User: The target is an integron-associated effector binding protein domain-containing protein from Bacillota.

Target sequence: MQTIIIVLDPGELVNPDLDLRYCVPDRIAELTNDSIRDNGYDYIDTEEHKPGPLMGIWLETEDAGENWPAVLNILQMEKFRGNDLSKSAKIYISDHEADDIENCVLVYPQ

Starting nanobody sequence: QVQLVETGGGLVQPGGSLRLSCTASGFSVSKHAMTWYRQAPGKQRELVAVITAKIGITNYTDSVRGRFTISRDNTKNMVYLQMNSLKPEDTAVYYCNVIRFDSWGQGTQVTVSS

Predicted starting complex, target first:
Amino acid sequence: MQTIIIVLDPGELVNPDLDLRYCVPDRIAELTNDSIRDNGYDYIDTEEHKPGPLMGIWLETEDAGENWPAVLNILQMEKFRGNDLSKSAKIYISDHEADDIENCVLVYPQ
Amino acid sequence: QVQLVETGGGLVQPGGSLRLSCTASGFSVSKHAMTWYRQAPGKQRELVAVITAKIGITNYTDSVRGRFTISRDNTKNMVYLQMNSLKPEDTAVYYCNVIRFDSWGQGTQVTVSS
């Protein structure tokens, strides 16, 4: 399985809501007929991003390179808890199972 | 196989201290956010403390802020909860959790009583 990670910065959201960790992957799985599925969440902390951690939403799929544009399209078409996530989200991918963004490639923003 | 084992619970007088330990296996505590939860009899499980993976940013529920400290030892693959100034309302079973894998230990009982 391959990895897509949506990285959210709560400081960039109009409504930073922890339910995003559930409603975002649930909606993506629904719209993609489970071809892109929820694979958990975690906090991401880096020296470059203070004062607080980012939220990482892990997704699994058979082909992350093929499928990540569908994730972006969904974030562009829909608001989640009143947020336009496409304005500030980052998307990382990997061609394997990855536990952190250091083993992934940033694909959005370009 | 992800496993978490909590130890260090016990009976303590109000105002006393305990240190809880969580031994992790099957993953590295340095790579994932770790949390402590507690559950008092007849109540829902509540968040107590969280520590993030790389930098170790900590946060606490308001009722324990300033009294409890979460920490970790990456070389032993362990997470700790130092509990000071204990109150009877801290009486609960305490659970260690790794968020990424939604995995829980069996819990350790803390009882604060005169």

Reply: All structures and mutation effects here are inferred from computer predictions, not measured.

User: What happens with the binder mutations I to P at position 55 and I to V at position 99?

Reply: Predicted binding is reduced. Originally, I55 in the binder's CDR2 loop touches target D45, T46 and E47 and makes a backbone hydrogen bond to D45, while I99 in CDR3 rests against target Y41 and Y43. Proline lacks a backbone NH, which may matter beside D45, but the new placement is too uncertain to tell.

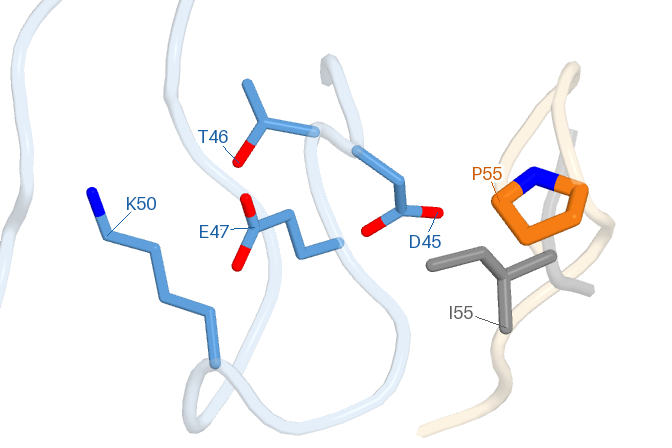
I to P at position 55 near target D45, T46 and E47, with the old side chain gray, the new orange and the target blue. Only one of the repeated predictions is pictured each time, with dashes for its possible hydrogen bonds; the text follows the consensus of the predictions, so the two can differ.

User: Back at the start, what about I to V at position 55 and G to E at position 56?

Reply: The modelled interface deteriorates. Both original residues hydrogen-bond to target D45 through their backbones. No reliable arrangement emerges, though glutamate could repel that aspartate.

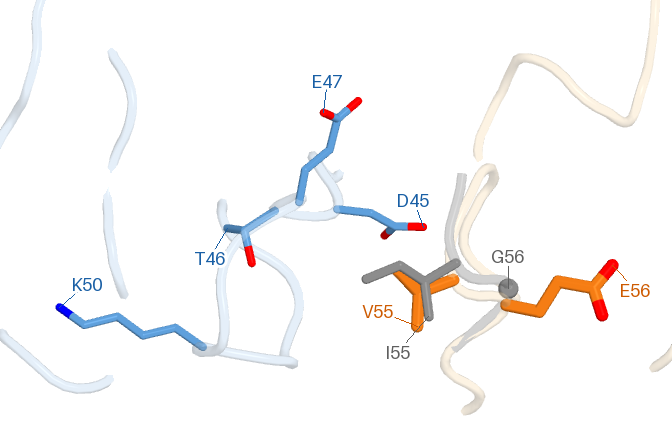
I to V at position 55 and G to E at position 56, near target D45, T46 and E47.

User: And T to S at position 52 with R to Y at position 100?

Reply: This is a large predicted loss. Binder T52 originally hydrogen-bonds to target D45, while binder R100 bonds to the target's N39 backbone and touches its D42 and W58. Serine drops a methyl and tyrosine lacks arginine's charge, so either could contribute; the new contacts are uncertain.

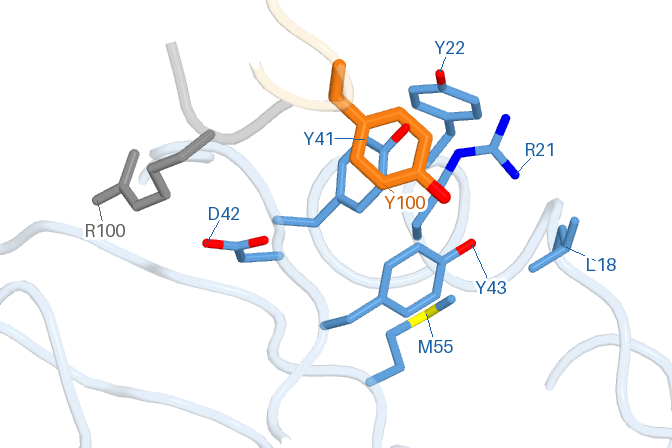
R to Y at position 100, overlaid on the earlier pose near target Y41, D42 and Y43.

User: What about A to K at position 33, V to L at position 50 and G to R at position 56?

Reply: Predicted binding falls sharply. Binder A33, in CDR1, and V50 both start against target Y43. Larger side chains may crowd that ring, although the model cannot place this design reliably.

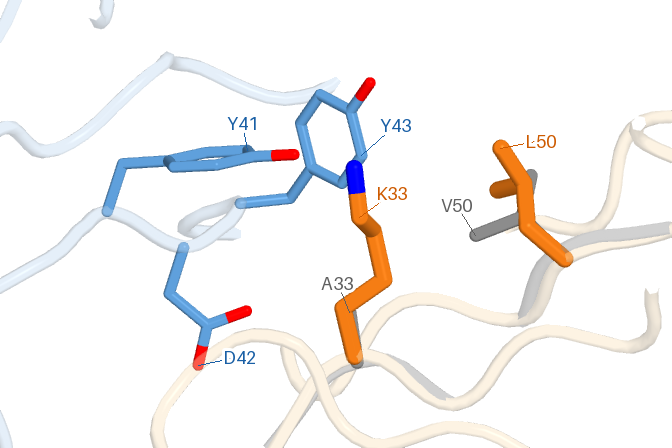
A to K at position 33 and V to L at position 50, overlaid on the earlier pose near target Y43.

User: How about A to S at position 33, G to S at position 56 and R to N at position 100?

Reply: It is a much poorer predicted binder, with no dependable pose. The original residues hydrogen-bond to target D42, D45 and N39, respectively. Asparagine may be too short to replace arginine, but its effect is not isolated.

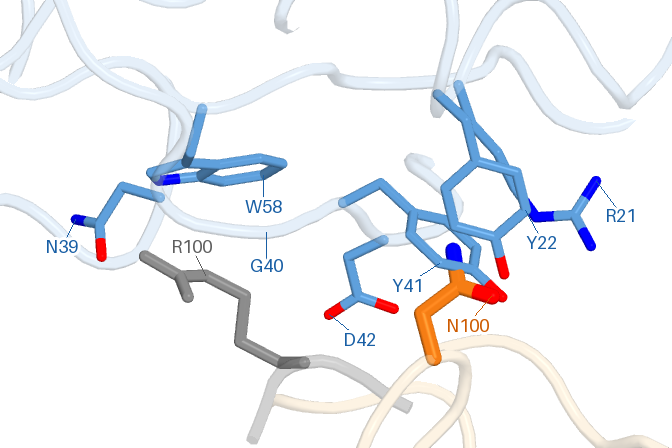
R to N at position 100, overlaid on the earlier pose near target N39, D42 and W58.

User: What do A to G at position 33 and T to H at position 58 do?

Reply: They are predicted to boost binding greatly, giving the best design so far. Binder G33 keeps the backbone hydrogen bond to target D42 but gives up alanine's contact with target Y43, which binder T52 now touches. Binder H32 loses its hydrogen bond to D42. Removing the methyl may let the loops settle differently. Neither residue at binder position 58 contacts the target steadily, so the contacts do not clearly explain the gain.

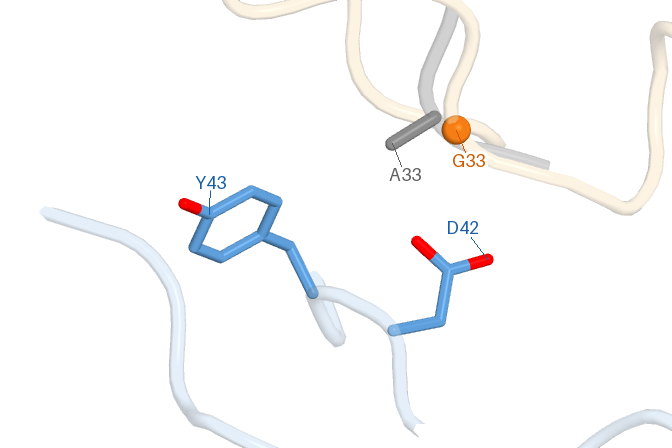
A to G at position 33, beside target D42 and Y43.

User: Keeping both, what about H to T at position 32 and A to V at position 53?

Reply: The modelled interface deteriorates badly. Binder H32 lies against target D99, and binder A53 grazes target D45. Threonine may not reach as far and valine may crowd CDR2, but their placement is unresolved.

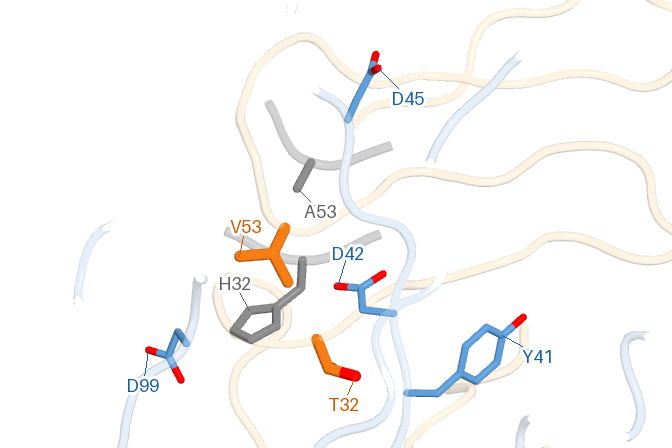
H to T at position 32 and A to V at position 53, near target D45 and D99.

User: And H to S at position 32 with R to W at position 100?

Reply: Predicted binding is greatly reduced. In the best design so far, both binder residues meet target D99, R100 through a salt bridge. The new contacts are unclear, but neutral tryptophan cannot supply that charge pairing.

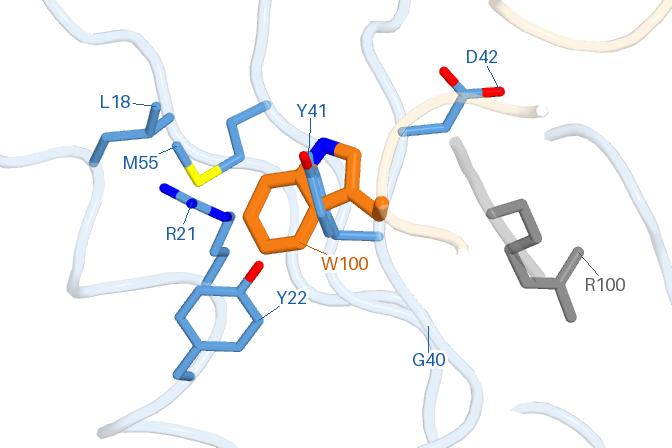
R to W at position 100, overlaid on the earlier pose near target R21, Y41 and D42.

User: What follows from G to E at position 33 and I to L at position 99?

Reply: A large predicted loss follows. Binder G33 bonds to target D42, and binder I99 lies along target Y41, D42 and Y43. Glutamate may bring unwelcome bulk and charge beside D42, though no trustworthy structure shows this.

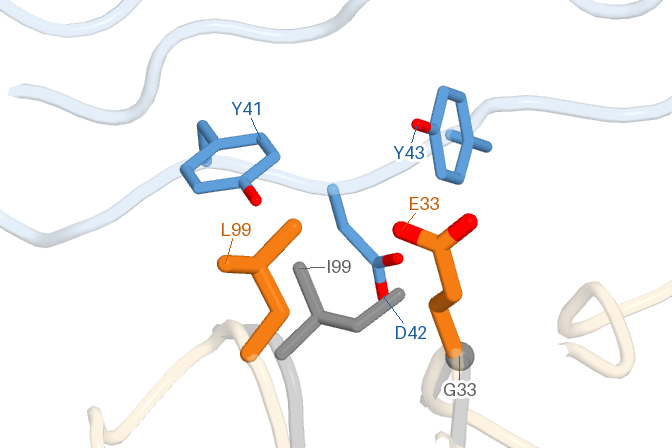
G to E at position 33 and I to L at position 99, overlaid on the earlier pose near target Y41, D42 and Y43.

User: How does I to H at position 55 fare with R to W at position 100?

Reply: The pair is predicted to diminish binding severely. It replaces the binder's isoleucine against target D45, T46 and E47 and its arginine paired with target D99. The geometry is uncertain, but losing the salt bridge is again a plausible cause.

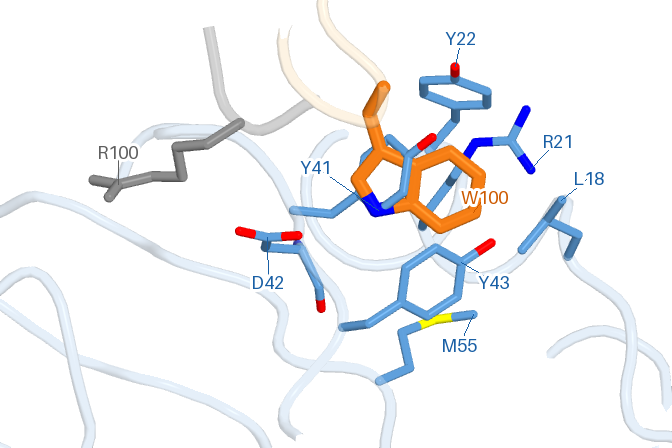
R to W at position 100, overlaid on the earlier pose near target Y41, D42 and Y43.

User: What about H to W at position 32, A to R at position 53 and I to A at position 99?

Reply: This design is a far poorer predicted binder. It adds bulk where the binder meets target D99 and D45, and trims the side chain against target Y41 and Y43. Without a settled pose, crowding and lost packing both remain possible.

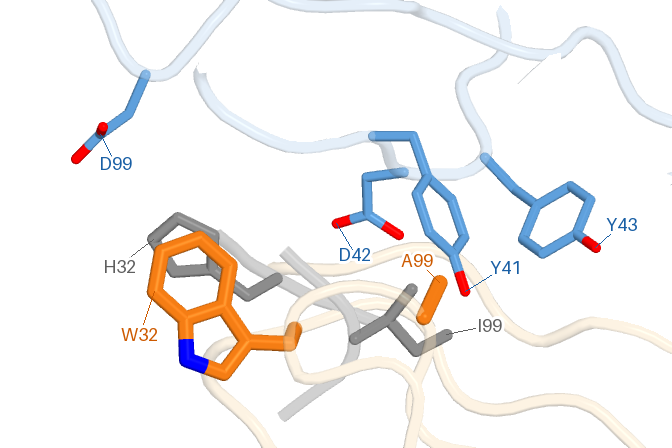
H to W at position 32 and I to A at position 99, near target Y41, Y43 and D99.

User: And I to G at position 55 with G to A at position 56?

Reply: Predicted binding is reduced. Binder G55 has no steady contact, A56 only brushes target D45, and binder positions 54, 55 and 56 all lose their backbone hydrogen bonds to it. Glycine permits turns that alanine disfavors, so moving it may reshape the loop.

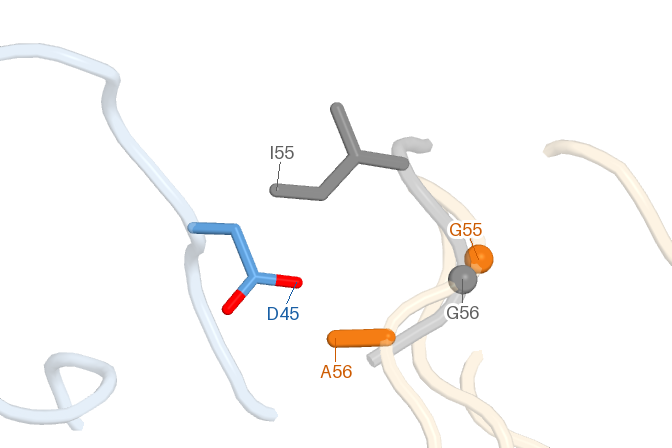
I to G at position 55 and G to A at position 56 near target D45, with the old binder overlaid on the new pose.

User: What about I to N at position 55 and R to L at position 100?

Reply: The modelled interface deteriorates sharply, leaving the binder's placement in doubt. Asparagine replaces a hydrophobic contact along target D45 to E47. Leucine cannot reproduce arginine's side-chain bonds to target N39 and D99, suggesting that hydrophobic bulk is insufficient there.

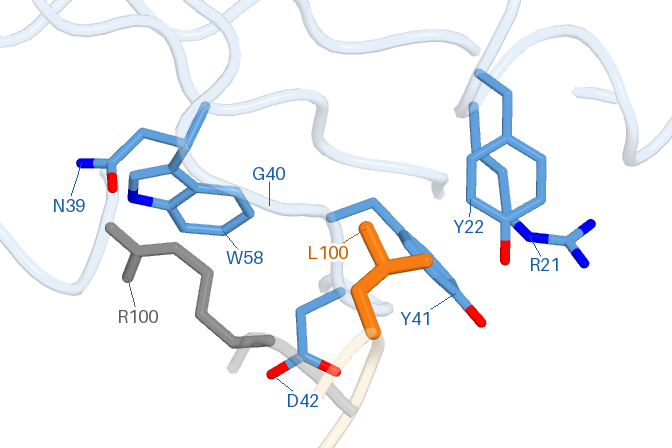
R to L at position 100, overlaid on the earlier pose near target N39, D42 and W58.

User: And H to Q at position 32 with I to V at position 55?

Reply: The predicted loss is large. Glutamine removes the ring against target D99, and valine shortens the side chain along target D45 to E47. The new contacts are unreliable, but every design replacing binder H32 fares poorly, hinting that its ring matters.

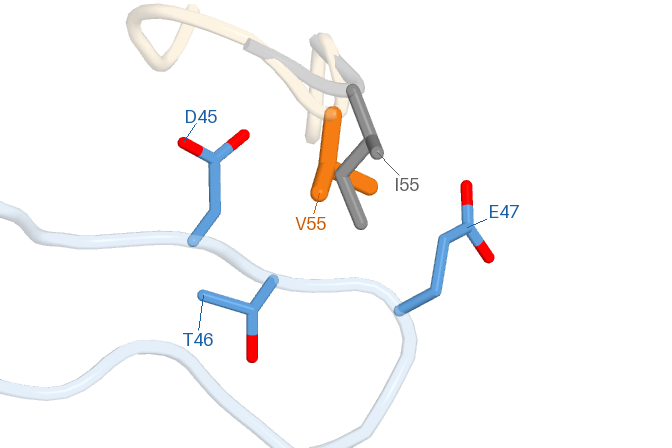
I to V at position 55, overlaid on the earlier pose near target D45, T46 and E47.

User: What about S to G at position 28, V to I at position 29 and I to P at position 99?

Reply: The modelled interface improves, making this the best design so far. Binder P99 keeps contact with target Y41 and Y43 but leaves D42, which binder R100 now touches. Binder T35 also meets Y43. Proline may brace CDR3, although binder positions 28 and 29, without steady contacts before or after, could help indirectly.

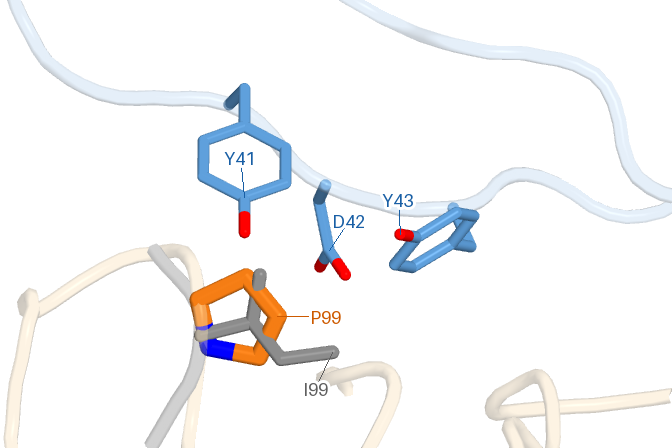
I to P at position 99, beside target Y41, D42 and Y43.

User: Carrying those forward, what about I to P at position 55, I to S at position 57 and R to N at position 100?

Reply: Predicted binding drops steeply. Beforehand, binder I55 bonds to target D45, binder I57 touches target D45, T46, G52 and P53, and binder R100 pairs with target D99. The mutations may loosen both loops at once, but yield no convincing arrangement.

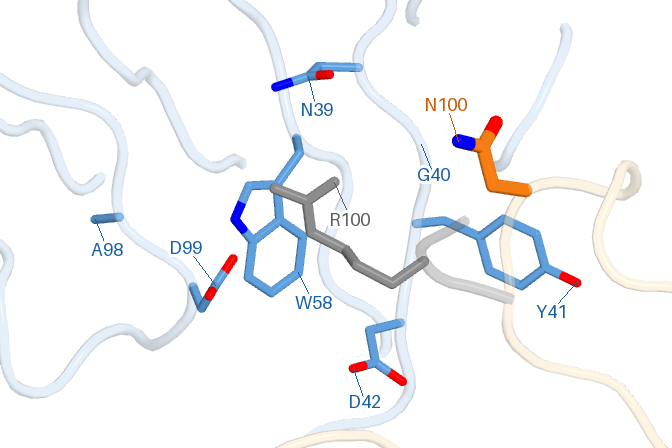
R to N at position 100, overlaid on the earlier pose near target N39, W58 and D99.

User: And I to G at position 55 with I to T at position 57?

Reply: Predicted binding is improved, and this becomes the best design so far. Both isoleucines touch the target, whereas neither replacement does so steadily. Instead, binder H58 now nestles against target G52 and P53 and hydrogen-bonds to the G52 backbone. The smaller residues may let CDR2 shift to engage that histidine.

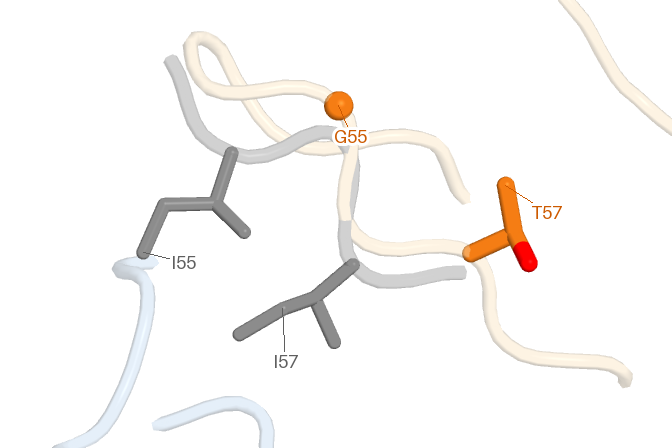
I to G at position 55 and I to T at position 57, with the old binder overlaid on the new pose and no target residue close enough to draw.

User: From there, what about G to A at position 33, A to G at position 53 and H to T at position 58?

Reply: They are predicted to diminish binding greatly. Binder T58 loses histidine's bond to target G52 and only skims P53, while binder G53 loses a faint contact with target D45. Binder A33 regains contact with target Y43, but binder R100 loses its salt bridge. The lost polar bonds may outweigh the recovered contacts, though no single mutation can be blamed.

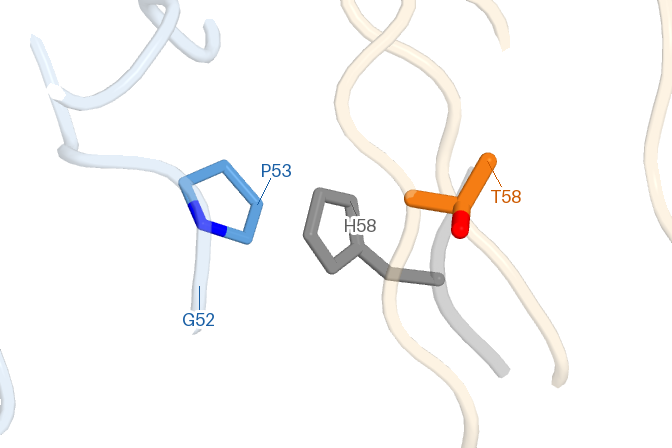
H to T at position 58, beside target G52 and P53.

User: Which design is best overall?

Reply: It is the one carrying G28, I29, G33, G55, T57, H58 and P99, a far better predicted binder than the start, with a confidently modelled interface.

Its sequence: QVQLVETGGGLVQPGGSLRLSCTASGFGISKHGMTWYRQAPGKQRELVAVITAKGGTHNYTDSVRGRFTISRDNTKNMVYLQMNSLKPEDTAVYYCNVPRFDSWGQGTQVTVSS

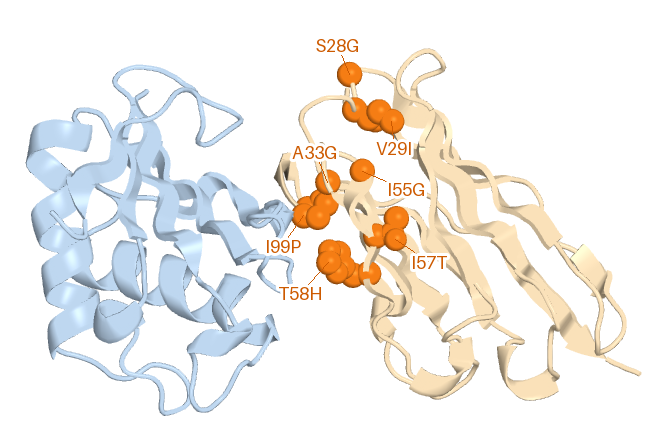
The final complex, with the target pale blue, the binder pale orange and side chains that differ from the start as orange spheres.

User: What does this target want from a binder?

Reply: The predictions favor hydrogen bond donors and positive charges facing its acidic residues. Binder R100 pairs with target D99 and bonds to the target backbone at N39 and Y41. Binder K54 pairs with target E102, and its backbone joins binder T52 in holding target D45. The binder's G33 backbone bonds to target D42.

They also favor compact side chains at binder T35, V50 and P99 around target Y43, binder K31 and H32 against target D99, and binder H58 against target G52 and P53, accompanied by small residues at 55 and 57.

They disfavor replacing binder R100, H32 or G56, or adding bulk at 33 or 53. Because every design combines mutations, these preferences for individual positions remain inferences.